Mutating a minibinder against L-2,4-diaminobutyric acid acetyltransferase

The target was L-2,4-diaminobutyric acid acetyltransferase from Alphaproteobacteria, an enzyme of ectoine biosynthesis. The site comprised a helix bearing both charged and hydrophobic side chains, together with a nearby loop rich in glycine and arginine that leads into another helix.

Target sequence: MSNETAEFAGADPVPDRSHTKSTLDVRIAPPVAEDAAEVNALIAACPPLDSNSLYANLIQCTHFAETCAVAWMGGKIAGWISGHRPPSDKDTFFLWQVAVRQDVRGRGLPRRMLAEIFARPAQSGVDRIQTSITRENEASWALFRNVSTWLGAPMREEIWFDREKHFGGRHASEFLVSIGPFSMTSIPT

The starting binder was a helical protein of 65 residues: MSEKIQELFEALKELDEPPTLEELREIAREVFSDKSEEYVQSVVDAFLDMPDDEEEFAEFWYRLK

Predicted starting complex, target first:
Amino acid sequence: MSNETAEFAGADPVPDRSHTKSTLDVRIAPPVAEDAAEVNALIAACPPLDSNSLYANLIQCTHFAETCAVAWMGGKIAGWISGHRPPSDKDTFFLWQVAVRQDVRGRGLPRRMLAEIFARPAQSGVDRIQTSITRENEASWALFRNVSTWLGAPMREEIWFDREKHFGGRHASEFLVSIGPFSMTSIPT
Amino acid sequence: MSEKIQELFEALKELDEPPTLEELREIAREVFSDKSEEYVQSVVDAFLDMPDDEEEFAEFWYRLK
């Protein structure tokens, strides 16, 4: 009979810090074309993300592979970041979508995928993240506010694509969110 | 940033110590009282997607102050 359990039977229960999460056992890498179908399905399972055509995901997984990331857990895709360097703005990484499979949310996967992207030699010189967020997407606002905290960099927002002018009333306005400047050498892993 | 998410961050800043996960969820539930539990959980999960462990979670909270 083990005596080890006696020290945890005290009068005051220890608060459940199950948030002391073990690090997820994931492998993060640039995508390949063969990943696109599973990426497409992951995005479709992550409202309120806009759906993509499979063809768009194929292009992201090939032409834009160096600015995208796939997170693998147990042979299945658990996470996805799509993004690119705007051709006219070499200092910026534009994050298009971040998707996390529901069962692994809240466990630091977006941070790990971003850190992996920014560790790639091809991303040297980046000092700003941009993304676009609809006003009502509170989960995205919470995430990117914490990206600002993680990077130690200021966050700004401005209306970018207008519901009426750009979307013809069919989609909520998108706000351009800018986080930066930050230093690549100060990004925590 | 929506007014509701600003309200969440201000409520977290008013605490004297880092919240537990349940306290974070309770504060978010109050701020988003017109939303489903699933919606509230999505915001909480997004908040927790940058800290990597317990120590970093508390550090994130202290940086919010």
């Amino acid at each position: 009979m083990s005596n080890e359990t006696a020290e945890f039977a005290g009068a005051d229960p220890v608060p459940d810090r199950s948030h002391t999460k073990s690090t997820l056992d994931v492998r993060i890498a640039p995508p390949v074309a063969e990943d696109a179908a599973e990426v497409n399905a992951l995005i479709a399972a992550c409202p309120p993300l806009d759906s993509n055509s499979l063809y768009a995901n194929l292009i992201q997984c090939t032409h834009f592979a160096e600015t995208c990331a796939v997170a693998w857990m147990g042979g299945k895709i658990a996470g996805w970041i799509s993004g690119h360097r705007p051709p006219s703005d070499k200092d910026t990484f534009f994050l298009w979508q971040v998707a996390v499979r529901q069962d692994v949310r809240g466990r630091g996967l977006p941070r790990r995928m971003l850190a992996e992207i920014f560790a790639r030699p091809a991303q040297s010189g980046v000092d700003r993240i941009q993304t676009s967020i609809t006003r009502e997407n509170e989960a995205s606002w919470a995430l990117f506010r914490n990206v600002s905290t993680w990077l130690g960099a200021p966050m700004r927002e401005e209306i970018w694509f207008d519901r009426e002018k750009h979307f013809g009333g069919r989609h909520a306005s998108e706000f351009l969110v800018s986080i930066g400047p930050f230093s690549m050498t100060s990004i925590p892993t | 940033m929506s007014e509701k998410i600003q309200e969440l961050f201000e409520a977290l800043k008013e605490l004297d110590e880092p919240p537990t996960l349940e306290e974070l969820r309770e504060i978010a539930r109050e701020v988003f009282s017109d939303k489903s539990e699933e919606y509230v959980q999505s915001v909480v999960d997004a908040f927790l997607d940058m800290p990597d462990d317990e120590e970093e979670f508390a550090e994130f909270w202290y940086r919010l102050k």

All structures and binding outcomes here were computed, and none was checked by experiment. Each mutant was made from the best design so far, the current lead, and compared with it. Residues numbered above 100 always belong to the target.

1. With D45->Q and D49->Q, predicted binding weakened sharply. In the starting binder, D45, on helix 3, lay against target R105, while D49 hydrogen-bonded to the backbone of G106, R107 and G108. The mutant could not be placed reliably on the target. A carboxylate suits a run of backbone amides near arginines, and glutamine is both longer and neutral. Losing that fit was a plausible cause, although the mutations were not tested separately.

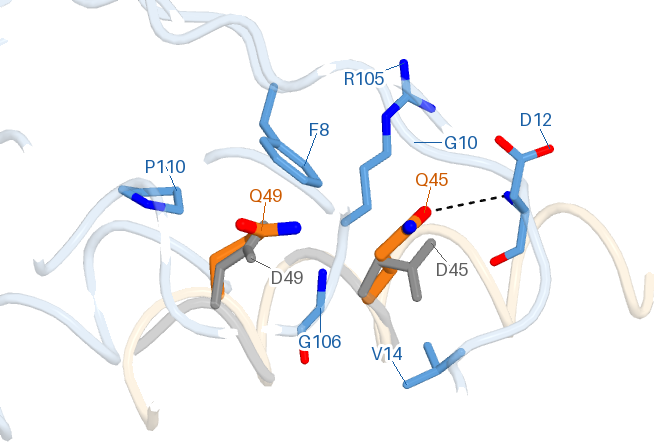
Binder D45->Q and D49->Q near target R105, G106 and P110, with old side chains in gray, new ones in orange and target residues in blue. Here and below, any dashes link polar atoms that lie close in one sampled model; only those that persist from model to model count as bonds in the text.

2. For F32->D with A46->G, the predicted outcome was a large loss of affinity. Binder F32, in a loop, had rested against target E138, and A46, in helix 3, against A139. Again no dependable binding mode emerged. Aspartate would bring a negative charge toward E138, while glycine removes a methyl group and tends to destabilize helices, so either could have contributed.

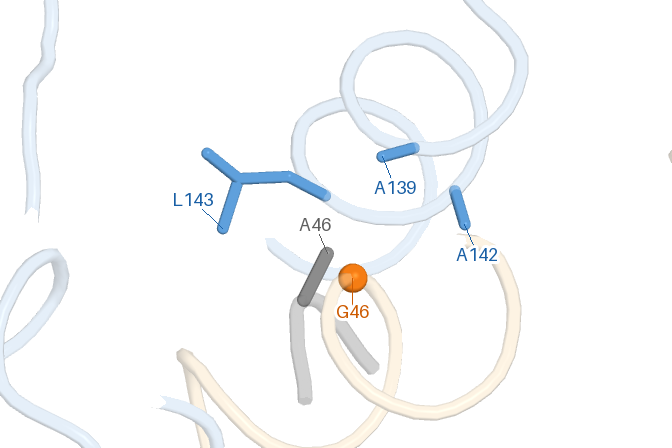
Binder A46->G beside target A139, A142 and L143.

3. The mutant carrying P51->T and R63->L behaved in the model as a much improved binder and became the current lead. P51, in the loop after helix 3, had only grazed target G108 and R111, whereas T51 made a backbone-to-backbone hydrogen bond with G108. Proline has no amide hydrogen and restricts the chain, so replacing it may have let the loops pair. On helix 4, L63 gave up the arginine's hydrogen bond to the T149 backbone and hardly reached that residue. Binder A46 gained contacts with A142, L143 and N146, while I5 and V43 lost some packing. The new loop bond was an attractive explanation, but the gain belonged to the pair.

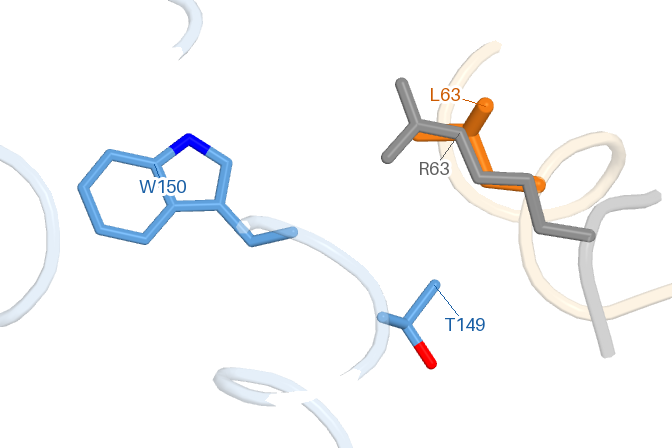
Binder R63->L beside target T149 and W150.

4. Bearing F32->Q and L63->E, the binder was predicted to bind with about the same strength, and the current lead stayed. Q32 exchanged the ring's packing for a hydrogen bond to target E138, showing that an aromatic side chain was not essential there. E63, like the leucine, only brushed T149, which suggested that this position now contributed little.

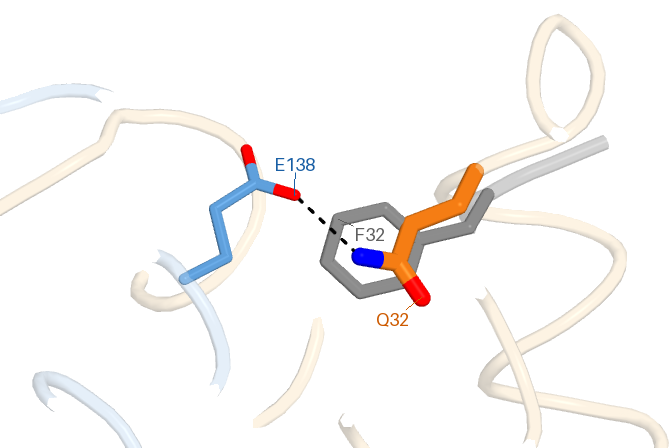
Binder F32->Q beside target E138.

5. With F9->I and F32->H, the modelled hold on the target loosened greatly. In the current lead, F9 reached from binder helix 1 across target A142, R145 and N146, and F32 met E138. The mutant had no credible bound arrangement. A shorter, branched isoleucine may have failed to cover the surface that the ring spanned. Because glutamine had been tolerated at position 32, F9->I was the likelier cause, though histidine could not be cleared.

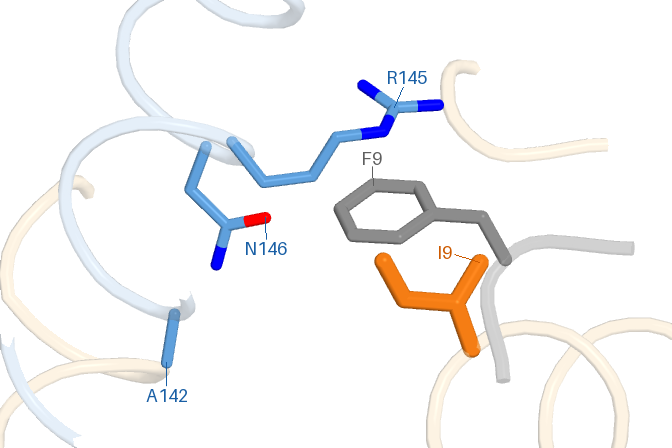
Binder F9->I beside target A142, R145 and N146.

6. With I5->F and Y39->L, computed binding fell steeply. On binder helix 1, I5 had touched target E138, but the larger F5 lay against A142 and R145 instead, and neighbouring F9 lost A142 and N146. On helix 3, L39 still touched E138 but could not reproduce the tyrosine's hydrogen bond. The new ring may have crowded F9 while the glutamate lost a polar partner.

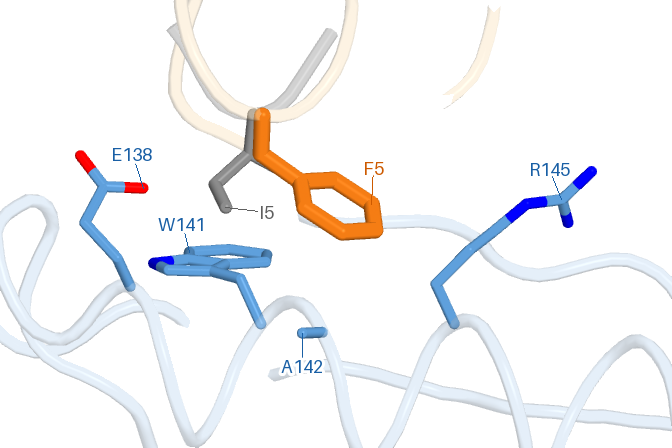
Binder I5->F among target E138, W141, A142 and R145.

7. For M1->F with D52->Q, the prediction was essentially no change in affinity, so neither was kept. At the binder's N-terminus, F1 preserved the packing against target W141 and R145 and the backbone hydrogen bond to E157, but lost the one to R135. Loop residue Q52 still touched R111, without the aspartate's salt bridge. Binder Y39 also lost its hydrogen bond to E138, while Q6 gained one to R145 and I5 reached A142. The gains may have offset the losses.

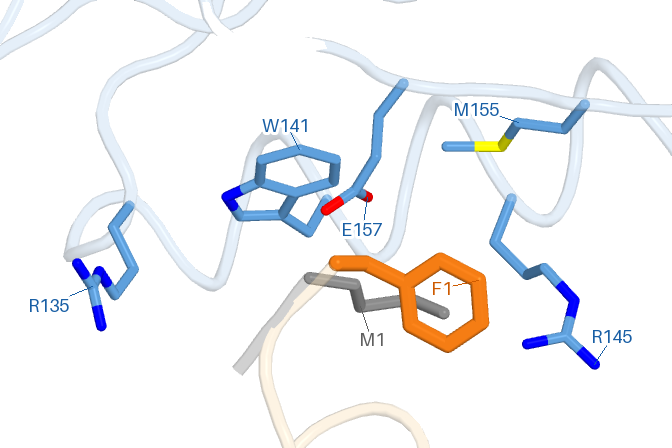
Binder M1->F among target R135, W141, R145, M155 and E157.

8. The D52->E, F60->L mutant was modelled as an improved binder and became the current lead. Binder E52 kept the salt bridge to R111, added packing against R111 and R112, and hydrogen-bonded to target T23. The extra methylene apparently gave the carboxylate useful reach. On helix 4, the smaller L60 retained N146 and T149 but lost W150. Binder A46 also traded its contacts with A142, L143 and N146 for A139. The contacts pointed toward E52, although a contribution from L60 remained possible.

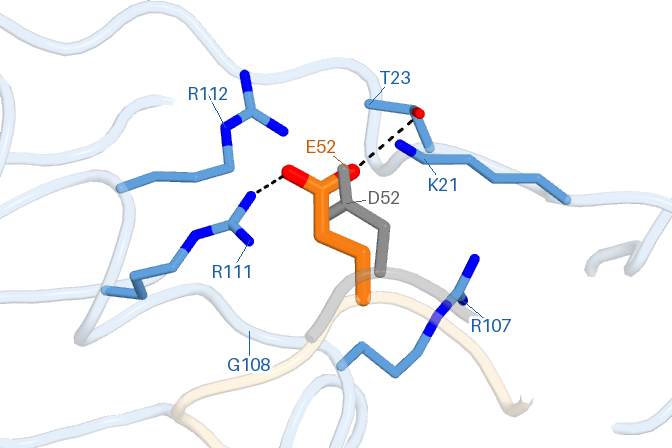
Binder D52->E near target K21, T23, R111 and R112.

9. Bearing A46->L and L64->P, the binder was expected to bind far less strongly. Where the alanine had met target A139, L46 also reached A142 and L143 and made a backbone hydrogen bond to N146. However, the whole binder shifted, with S2 losing its hydrogen bond to E138 and F9 leaving A142 and N146. Near the C-terminus, P64 lost the leucine's contact with T149. The bulkier L46 may have wedged the surfaces out of register, or proline may have disturbed helix 4. More contacts at one position did not make a better interface.

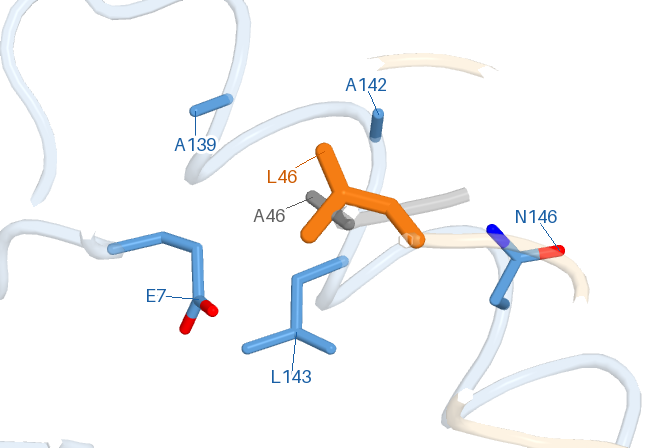
Binder A46->L beside target A139, A142, L143 and N146.

10. With M1->W and E52->D, the predicted grip slackened markedly. Binder W1 spread over target W141, R145 and E157 but lost the backbone bond to R135. D52 kept the R111 salt bridge while surrendering the glutamate's packing and its hydrogen bond to target T23. Binder S2 and Y39 also lost interactions with E138. This fitted a preference for the longer acid at position 52, but earlier leads had managed with aspartate, so the bulky tryptophan may have shared responsibility.

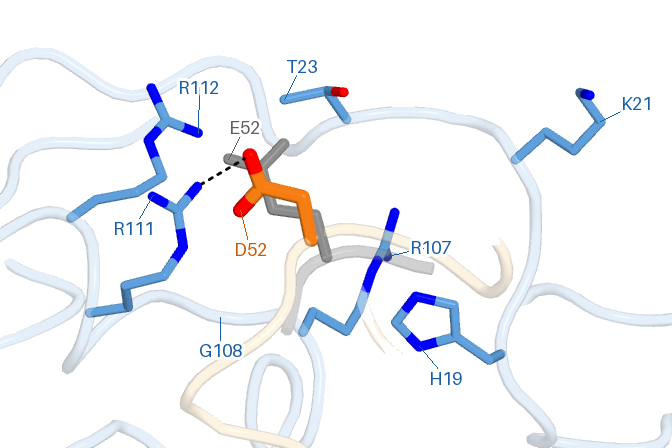
Binder E52->D near target K21, T23, R111 and R112.

11. With A11->R and L64->M, predicted binding held roughly steady, and the current lead was retained. Position 11, on binder helix 1, made no lasting target contact as either alanine or arginine. M64 only skimmed N146 and T149, where leucine had rested against T149. Both positions appeared peripheral, which suggested that losing this contact had not by itself caused the large drop with A46->L and L64->P.

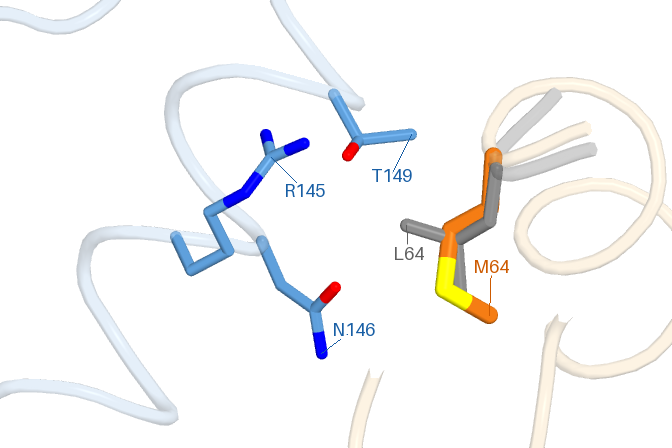
Binder L64->M near target R145, N146 and T149.

12. For A46->G with L60->F, the computed outcome was a loss of affinity. Lacking the methyl group that had met target A139, binder G46 made only glancing contact with A139, A142 and L143. F60 regained W150, but E52 lost its packing against R111. Every mutant that replaced A46 had now fared worse, consistent with alanine being the right size, although each carried a second mutation.

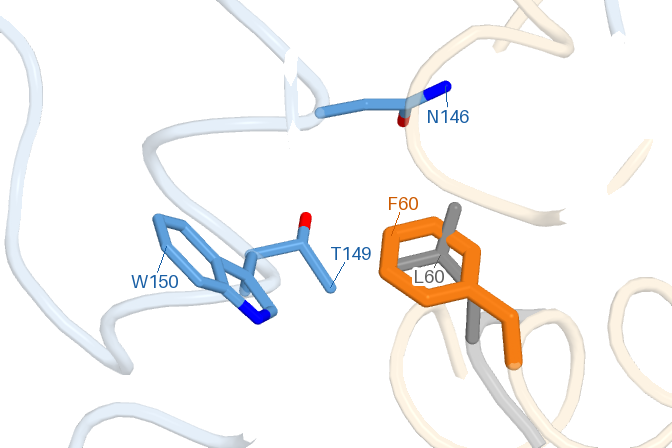
Binder L60->F beside target N146, T149 and W150.

13. The mutant with F47->I and E56->I behaved computationally as a severely compromised binder. On binder helix 3, I47 kept the backbone hydrogen bond to target N146 but lost the ring's contact with A142. On helix 4, E56 had formed salt bridges with target K21 and R111, whereas I56 made no persistent contact. Removing an acid from this basic patch offered a ready explanation, though the change at position 47 could also have mattered.

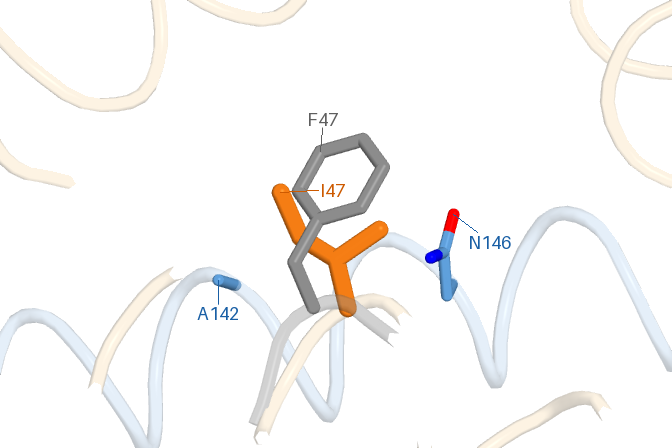
Binder F47->I beside target A142 and N146.

14. Bearing Y39->H and F47->V, the binder was predicted to bind more strongly, and this mutant became the current lead. Binder H39 both touched and hydrogen-bonded to target E138, as tyrosine had. V47, like isoleucine before it, kept the backbone bond to N146 and lost A142, which made E56->I the more probable cause of the previous drop. Elsewhere, binder M1 gained M155, I5 gained A142 and M50 gained P110. The mutated residues' own contacts did not explain the improvement, but smaller side chains may have let the binder seat more closely.

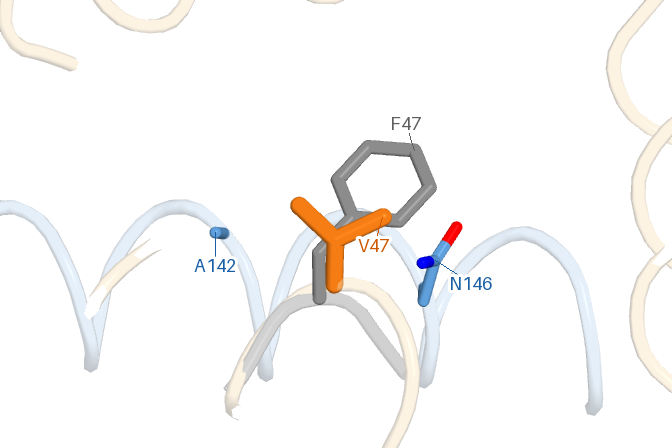
Binder F47->V beside target A142 and N146.

15. With I5->M and E55->I, the modelled hold became much looser. Binder M5 kept target E138 and A142 but lost W141, while M1 slipped off M155 and S2 lost packing against E138. Position 55, on helix 4, had no sustained target contact before or after. Flexible methionine may have supported the N-terminal region less well than isoleucine, or removing an acid may have altered the helix or overall charge. These modest contact changes did not fully account for so large a loss.

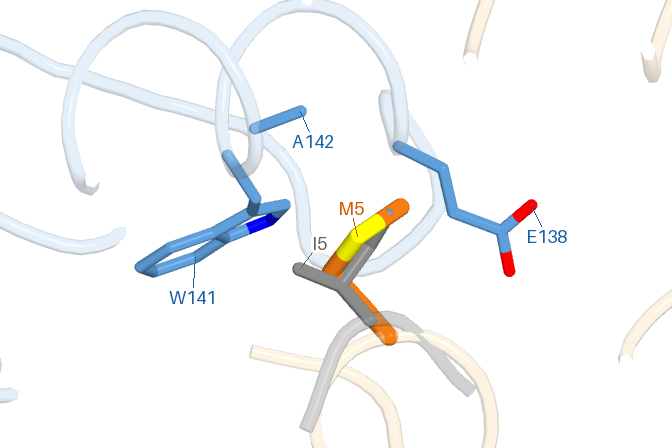
Binder I5->M among target E138, W141 and A142.

The best design overall was mutant 14, which carried Y39->H, F47->V, P51->T, D52->E, F60->L and R63->L. Its interface was modelled with confidence, and it was predicted to bind far better than the starting design.

Final sequence: MSEKIQELFEALKELDEPPTLEELREIAREVFSDKSEEHVQSVVDAVLDMTEDEEEFAELWYLLK

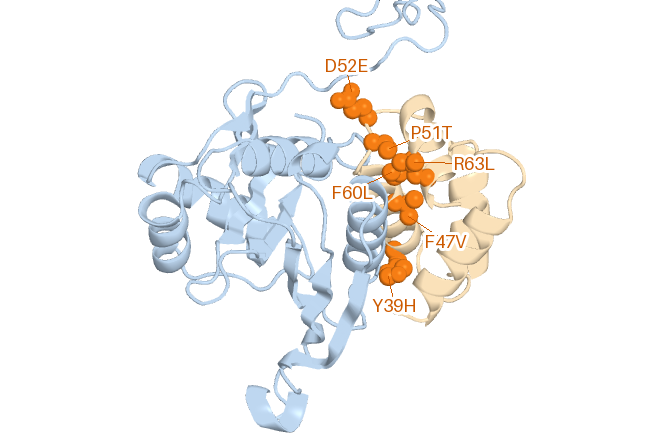
The whole final complex, with the target in pale blue, the binder in pale orange and side chains that differ from the start as orange spheres.

Because mutations came in pairs, preferences at single positions remained inferences. On the target's basic side, the predictions favored acidic binder residues: D49 against the G106 to G108 backbone, D45 beside R105, and glutamates at 52 and 56 facing R111, with E52 also reaching target T23. They favored a non-proline residue at 51, able to pair with the G108 backbone. Between the target's helices, binder M50 supplied hydrophobic contact with P110, L143, V147 and W150, though it was never varied.

Along the target helix from E138 to W150, the predictions favored nonpolar binder side chains of well-matched size: isoleucine at 5, phenylalanine at 9, alanine at 46, valine at 47 and leucine at 60. Target E138 was well served by hydrogen-bond donors, namely binder S2 and H39, while binder positions 11, 63 and 64 allowed some variation. The changes to avoid were those found in mutants with weaker predicted binding: neutralizing D45, D49 or E56, putting an acid at 32 or proline at 64, shrinking F9 or A46, and forcing in extra bulk, as with tryptophan at 1, phenylalanine at 5 or leucine at 46.